# Side-chain preferences of a minibinder against a mitomycin resistance protein

A tryptophan, the first of two adjacent in the sequence, marked the site examined on the mitomycin resistance protein from Burkholderiales. All structures and binding outcomes described here were computed rather than measured.

Target sequence: MSIKPPEKATRALECRSLEQIPNIGYALAADLRSIGIQWPADLIGRNAFALYLMLCKHTGVLQDPSVLDTFLAAVDFMSGSPAAPWWHYTAIRKEKYGQALQTLIDDDRSAPHRVEEAFAMYGP

Starting minibinder, 66 residues: QELTEKEAEEAVRRFKELVENGGSDEEIEEVQKKIKDYFRRNPKSPLLEKYRKSGDRIAQLFDEFF

Backbone model:
């Protein structure tokens, strides 16, 4: 017997679990739960960059920028936007957060303590 | 056709390049499918553990495997 992944919702109102949100599978759903996002509706009105930084702080590891792209897509979808693959958000992420992310990446290589301080600046 | 482990690692790099450089949806989806097919056949691949531990995971590619 195989475990079947949940089918993706086509609209926010149809989501009953995080795993039904487009682009969100088992690992990212667990990650969202680990930072206090239990249900799809908890994403409504949230700032995706803040969620990304909360996850980085929670795990102690600077997450791949595509995680931010995926959170952007998930927040948009839960706010009523049509489903879209997360890589449609890469350009928006680079425009809005590219410099901030590059600074975090550079500091992570040379001064990890500064990354922790930056997380506090964007925290809840 | 089946990828080798080395080819799967190369495909992951290619996927990341396509996304970062604005590749077409068709090309991105094609590479993604090949990568996912590899990990579905190789669920204990050391590449998954490498990507998980480094935090250098690509959200959609590895999510169903963790």
């Amino acid at each position: 017997m195989s475990i079947k992944p949940p089918e993706k919702a086509t609209r926010a109102l149809e989501c009953r679990s995080l795993e039904q949100i487009p682009n969100i599978g088992y690992a990212l759903a667990a990650d969202l739960r680990s930072i206090g996002i239990q249900w799809p509706a908890d994403l409504i009105g949230r700032n995706a960059f803040a969620l990304y930084l909360m996850l980085c702080k929670h795990t102690g590891v600077l997450q791949d920028p595509s995680v931010l792209d995926t959170f952007l897509a998930a927040v948009d979808f839960m706010s009523g936007s049509p489903a879209a693959p997360w890589w449609h958000y890469t350009a928006i992420r680079k425009e809005k957060y590219g410099q901030a992310l590059q600074t975090l990446i550079d500091d992570d290589r040379s001064a990890p303590h500064r990354v922790e301080e930056a997380f506090a600046m964007y925290g809840p | 056709q089946e990828l080798t482990e080395k080819e799967a690692e190369e495909a992951v790099r290619r996927f990341k390049e396509l996304v970062e450089n604005g590749g077409s949806d068709e090309e991105i989806e094609e590479v993604q499918k090949k990568i996912k097919d590899y990990f579905r056949r190789n669920p204990k691949s050391p590449l998954l553990e490498k990507y998980r531990k480094s935090g250098d995971r690509i959200a959609q590619l590895f999510d169903e495997f963790f």

In the starting model, binder helices 1 and 2 lay against target Trp86, Trp87 and their neighbours. A binder loop passed target Asp64, and helix 4 reached the target segment from Gly25 to Leu28. Each variant was made from the best design so far, called the parent. Residues below belong to the binder unless assigned to the target.

## Helix 1 and the approach to helix 4

Variant 1 carried tyrosine in place of Phe15, methionine in place of Glu20 and lysine in place of Glu64, and was predicted to be severely damaging. It could not be placed reliably on the target. In the parent, Phe15 rested against target Trp86, Glu20 formed salt bridges with target Arg93 and Lys94, and Glu64 had no stable contact. Losing the salt bridges may have contributed, but no edit was isolated.

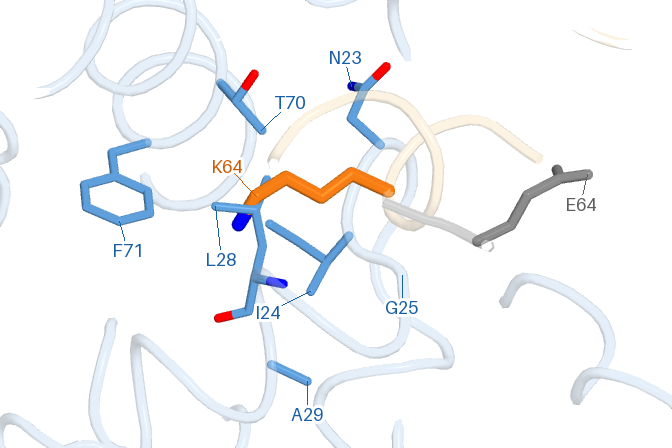
Lysine (orange) in place of Glu64 (gray), overlaid on the parent's pose near target Asn23, Ile24 and Gly25 (blue). Here and below, any dashes link polar atoms that lie close in one sampled model; the description keeps to bonds found in a majority of the models.

Tyrosine in place of Asp56, with aspartate in place of Gln60, was predicted to be advantageous in variant 2. Tyr56 lay against target Asp64, plausibly relieving repulsion between like charges. As the pose shifted, position 60 moved from target Asn23 and Trp86 to target Ala27 and Leu28. Ile58 left target Trp86, while Leu61 settled against target Ser66 and Trp86, with a backbone hydrogen bond to the latter. This variant became the parent.

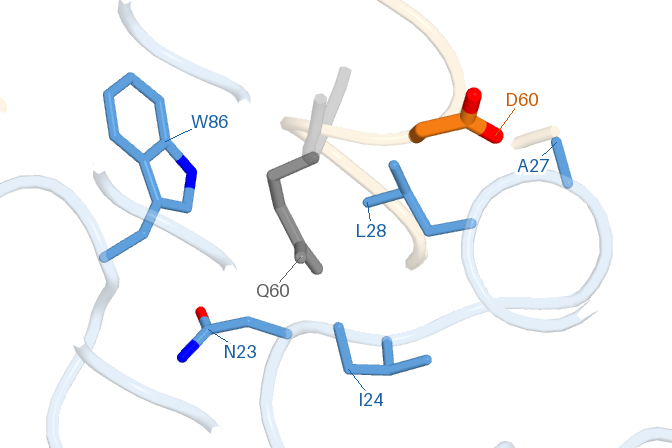
Aspartate in place of Gln60, with target Asn23, Ala27, Leu28 and Trp86.

For variant 3, with phenylalanine in place of Val19 and histidine in place of Arg57, the prediction was severely damaging. No dependable pose emerged. Val19 had nestled among target Trp86, Trp87 and Thr90, where a ring may have been too bulky. Arg57 had supplied a salt bridge to target Asp31 and a hydrogen bond to target Gln63.

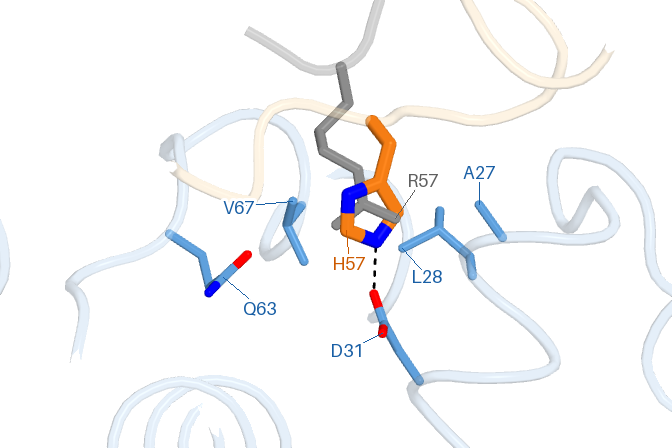
Histidine in place of Arg57, with target Leu28, Asp31 and Gln63.

## Helix 4 and the helix 2 flank

Variant 4 combined arginine in place of Gly55, phenylalanine in place of Asp60 and methionine in place of Leu61, and was predicted to be damaging. Arg55 reached target Val61, but Phe60 found no lasting partner and Met61 only grazed target Trp86. The new loop contact apparently did not compensate for a loosened helix 4.

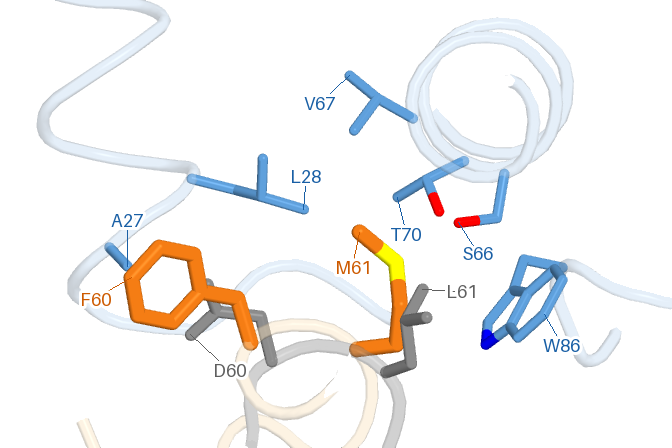
Phenylalanine in place of Asp60 and methionine in place of Leu61, with target Ala27, Leu28, Ser66 and Trp86.

With tyrosine in place of both Glu29 and Asp60, variant 5 was predicted to be damaging. Tyr29 made fuller contact with target Trp87, and Tyr60 lay against target Leu28 and Val67. However, the binder shifted, costing Leu61 its contact with target Ser66 and its hydrogen bond to target Trp86. Asp63 exchanged a salt bridge with target Lys8 for contact with target Gly25. Accommodating the rings may have displaced more useful interactions.

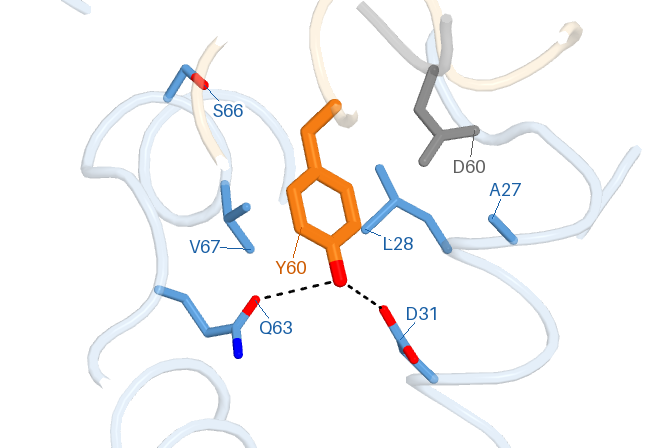
Tyrosine in place of Asp60, with target Ala27, Leu28 and Val67.

Variant 6 had asparagine in place of both Glu20 and Asp60, plus threonine in place of Asp25, a set predicted to be severely damaging. Its placement was uncertain. The edits removed carboxylates that had paired Glu20 with target Arg93 and hydrogen-bonded Asp25 to target Trp87 and His88, roles that neutral side chains may have filled poorly.

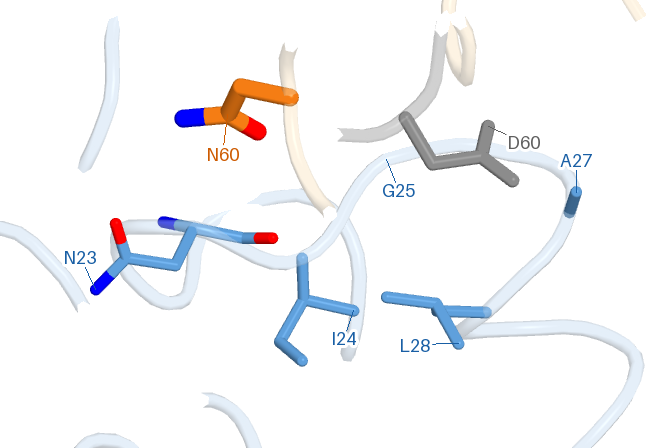
Asparagine in place of Asp60, with target Gly25, Ala27 and Leu28.

Histidine in place of both Phe15 and Leu61, with methionine in place of Glu29, was predicted to be tolerated, leaving variant 7 about level with the parent. Both histidines retained packing against target Trp86, and Met29 engaged target Trp87. This may have offset a shift that removed the backbone hydrogen bond at position 61 and the salt bridge from Asp63 to target Lys8. The parent was kept.

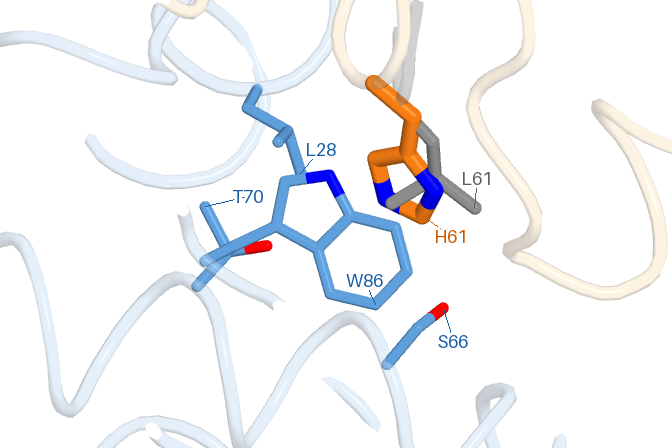
Histidine in place of Leu61, with target Ser66 and Trp86.

## The C-terminal tail and the loop before helix 4

Variant 8 introduced glutamine in place of Ser54, phenylalanine in place of Asp63 and asparagine in place of Phe66, and was predicted to be strongly advantageous. The edited residues explained little directly: Gln54 brushed target Leu62 to Asp64, Phe63 gave up the salt bridge to target Lys8, and position 66 remained unengaged. The benefit may have come from a shifted pose, in which Asp60 hydrogen-bonded to the backbone of target Gly25 and Leu28, and Glu64 met target Lys8. All three edits were carried forward.

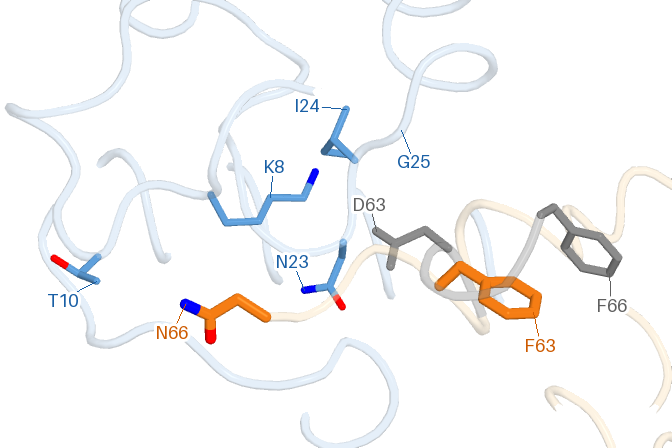
Phenylalanine in place of Asp63 and asparagine in place of Phe66, with target Lys8, Asn23 and Gly25.

Valine in place of Asp25, methionine in place of Gln32 and aspartate in place of Phe65 were together predicted to be severely damaging. This ninth variant yielded no trustworthy complex. Valine could not reproduce the side-chain hydrogen bonding of Asp25, and aspartate seemed ill suited to the largely nonpolar patch under Phe65, which included target Pro22, Ala83, Ala84 and Pro85. Gln32 had contacted target Trp87, so its replacement could also have mattered.

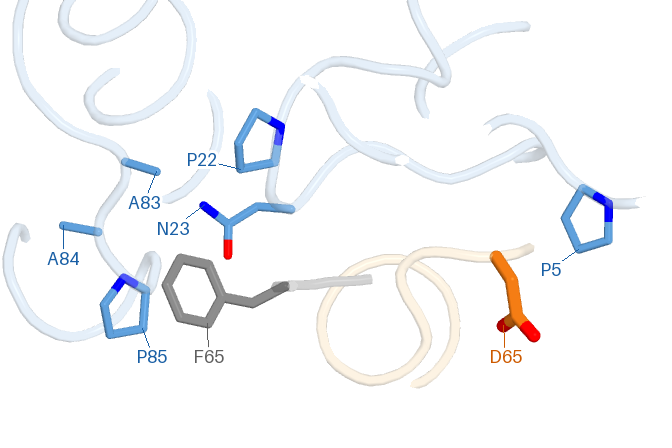
Aspartate in place of Phe65, overlaid on the parent's pose near target Pro22, Ala83, Ala84 and Pro85.

In variant 10, aspartate in place of Arg40, proline in place of Arg57 and glutamine in place of Asn66 were predicted to be advantageous. Pro57 gave up arginine's polar contacts and sat against target Leu28 and Val67, possibly also stiffening the loop. Arg52 took over the salt bridge to target Asp31 and hydrogen-bonded to the backbone of target Ala27. Position 40 still had no stable contact, and Gln66 only skimmed target Lys8. This variant became the parent.

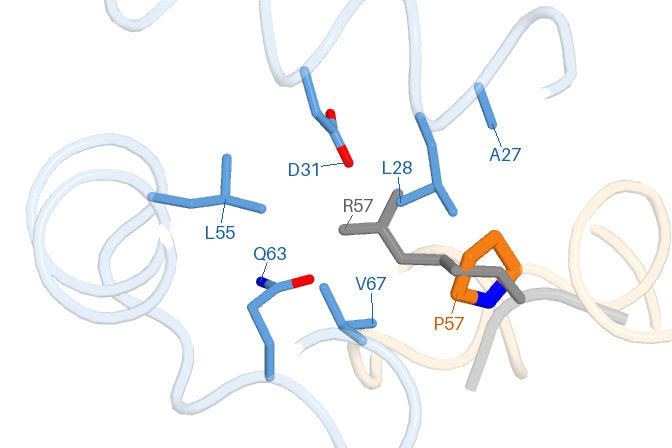
Proline in place of Arg57, with target Leu28, Asp31, Gln63 and Val67.

Variant 11, with leucine in place of Arg52 and tyrosine in place of Phe65, was predicted to be tolerated, with no clear change. Tyr65 still covered target Ala83 to Pro85, while Leu52 lost the polar contacts with target Ala27 and Asp31. Those contacts therefore appeared dispensable, unless the tyrosine compensated. Neither edit was retained.

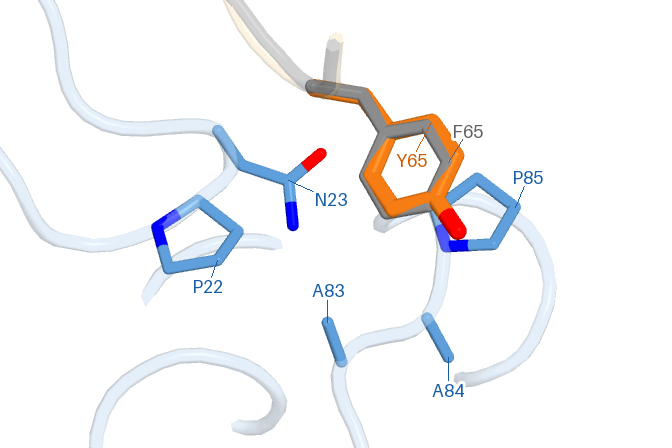
Tyrosine in place of Phe65, with target Pro22, Asn23 and Ala83 to Pro85.

Asparagine in place of Gln32, glutamate in place of Gly55 and glycine in place of Pro57 gave variant 12, predicted to be severely damaging. The shorter Asn32 no longer held target Trp87. Glu55 lost glycine's backbone hydrogen bond with target Asp64 and brought a like charge near it. Gly57 surrendered most of proline's packing, and Arg52 lost its contacts too, suggesting a broadly disturbed loop.

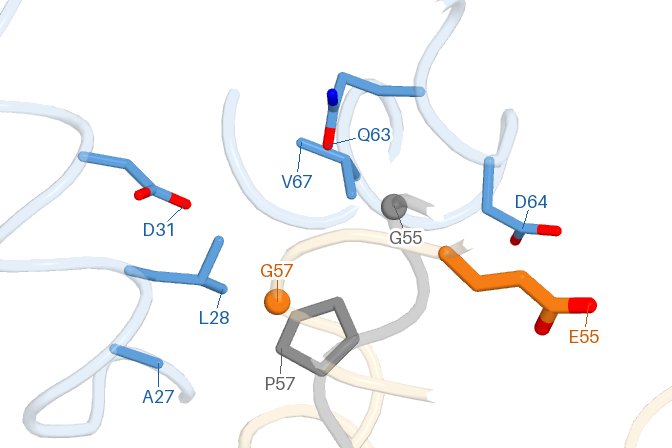
Glutamate in place of Gly55 and glycine in place of Pro57, with target Leu28, Asp64 and Val67.

## Around the target's tryptophan pair

Variant 13 put valine in place of Gln32 and methionine in place of Phe65, which was predicted to be damaging. Val32 preserved contact with target Trp87, whereas Met65 kept only target Pro85 from the patch that phenylalanine had covered. A flexible chain probably covered this surface less well than a broad ring, although the edits were not separated.

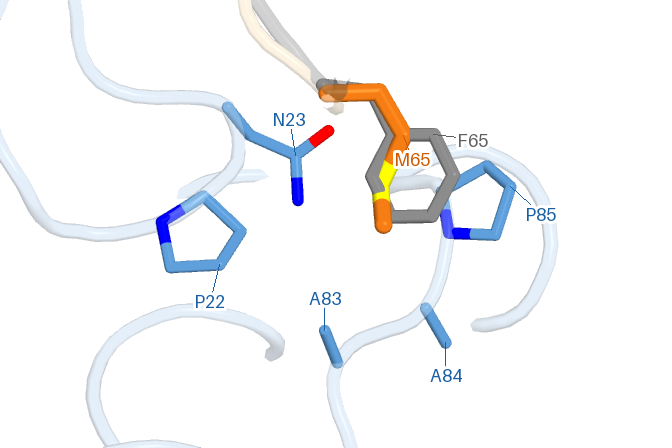
Methionine in place of Phe65, with target Pro22 and Ala83 to Pro85.

For variant 14, tyrosine in place of both Phe15 and Val19, with lysine in place of Gly55, was predicted to be severely damaging. Tyr15 scarcely reached target Trp86, while Tyr19 contacted it but lost target Trp87 and Thr90. Lys55 lacked the backbone hydrogen bond to target Asp64. The larger residues thus seemed to fit less closely.

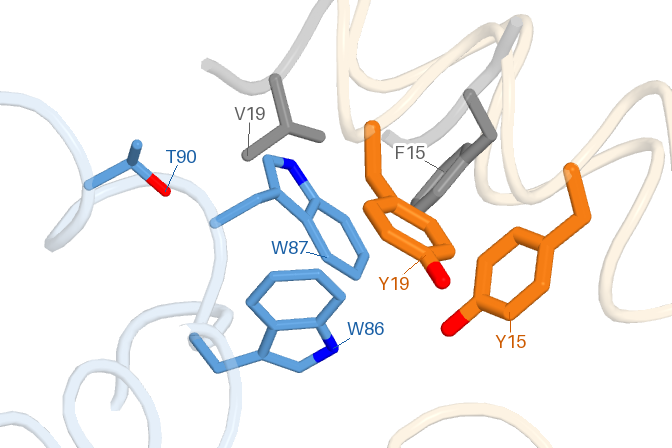
Tyrosine in place of both Val19 and Phe15, with target Trp86, Trp87 and Thr90.

## The target's Gly25 to Leu28 segment and the interface rim

Variant 15 contained valine in place of Arg52, alanine in place of Gly55 and tryptophan in place of Asp60, and was predicted to be severely damaging. No reliable binding arrangement was found. Asp60 had hydrogen-bonded to the backbone of target Gly25, Ala27 and Leu28, at the start of a helix. Such sites typically expose amide groups that suit a small carboxylate, which tryptophan could not mimic. Alanine may also have restricted the loop.

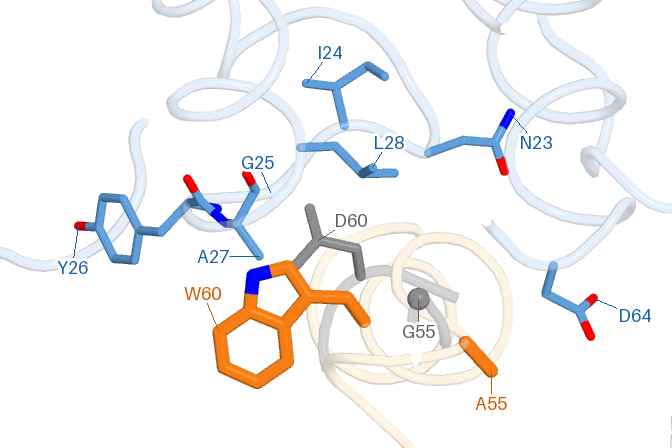
Tryptophan in place of Asp60 and alanine in place of Gly55, overlaid on the parent's pose near target Gly25 to Leu28 and Asp64.

Arginine in place of Lys16, proline in place of Arg52 and histidine in place of Phe65 were predicted to be severely damaging in variant 16. Arg16 maintained a salt bridge with target Asp64, but Pro52 disengaged and may have strained helix 3. In a shifted pose, His65 left its patch for target Leu28, Ser66, Val67 and Trp86. It may have competed with Leu61, which lost its contact with target Ser66 and its hydrogen bond to target Trp86.

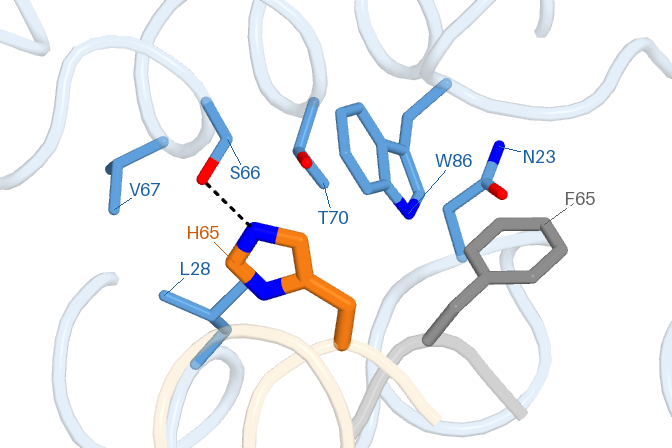
Histidine in place of Phe65, with the parent overlaid on the new pose near target Leu28, Ser66, Val67 and Trp86.

Variant 17 paired glutamine in place of Asp60 with methionine in place of Phe65, and the prediction was severely damaging. Gln60 hydrogen-bonded to the backbone of target Asn23 instead of the helix start, Met65 merely brushed target Pro5, and Arg52 lost its contacts. Met65 had accompanied a smaller decline in variant 13, suggesting an additional cost from replacing Asp60.

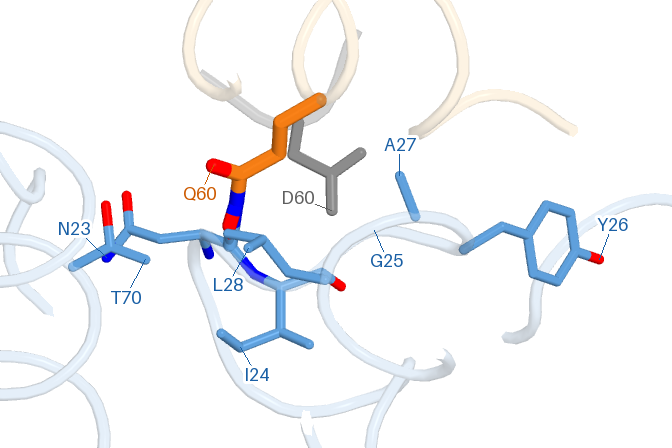
Glutamine in place of Asp60, with target Asn23, Gly25, Ala27 and Leu28.

With aspartate in place of Glu20 and leucine in place of Pro57, variant 18 was predicted to be severely damaging. The shorter acid paired with target Lys94 instead of target Arg93, and Leu57 retained target Leu28 but lost target Val67. Lys16 also parted from target Asp64, and Arg52 from target Ala27. Preserving charge and hydrophobicity was apparently insufficient when side-chain shape changed.

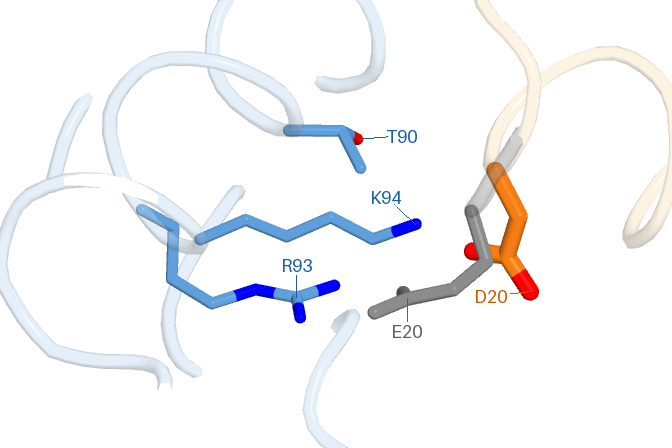
Aspartate in place of Glu20, with target Thr90, Arg93 and Lys94.

## The whole interface

Variant 10, which inherited the edits of variants 2 and 8 before changing position 66 again, was the best design and was predicted to be far better than the start.

Final sequence: QELTEKEAEEAVRRFKELVENGGSDEEIEEVQKKIKDYFDRNPKSPLLEKYRKQGYPIADLFFEFQ

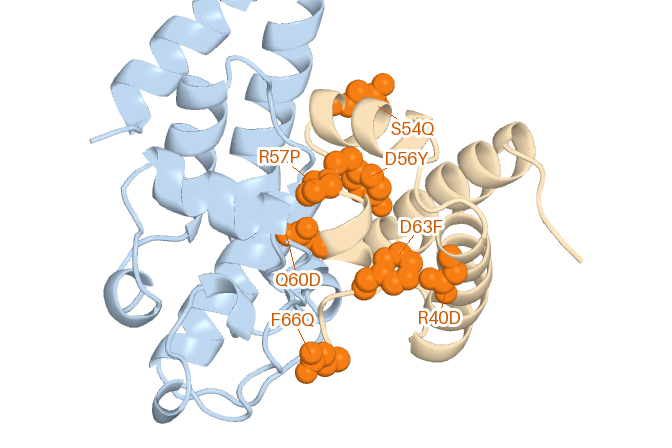
The final complex, with the target pale blue, the binder pale orange and side chains differing from the start shown as orange spheres.

The predictions favored close packing around target Trp86 and Trp87, supplied by a ring at position 15, a compact valine at 19, and Ile28, Gln32 and Leu61. Charged residues bordered this surface: Asp25 met target Trp87 and His88, Glu20 reached target Arg93, and Lys16 paired with target Asp64. Elsewhere, the favored arrangement placed a short aspartate at 60 against the target backbone from Gly25 to Leu28. Glycine at 55 and tyrosine at 56 met target Asp64, proline at 57 covered target Leu28 and Val67, and Glu64 paired with target Lys8. Phenylalanine or tyrosine at 65 suited the target's alanine- and proline-rich patch.

Because edits always came in groups, these individual preferences remained inferences. On that basis, the predictions favored avoiding aromatic bulk at 19 or 60, loss of the acids at 20, 25 and 60, any side chain at 55, and replacement of Phe65 with methionine, histidine or aspartate.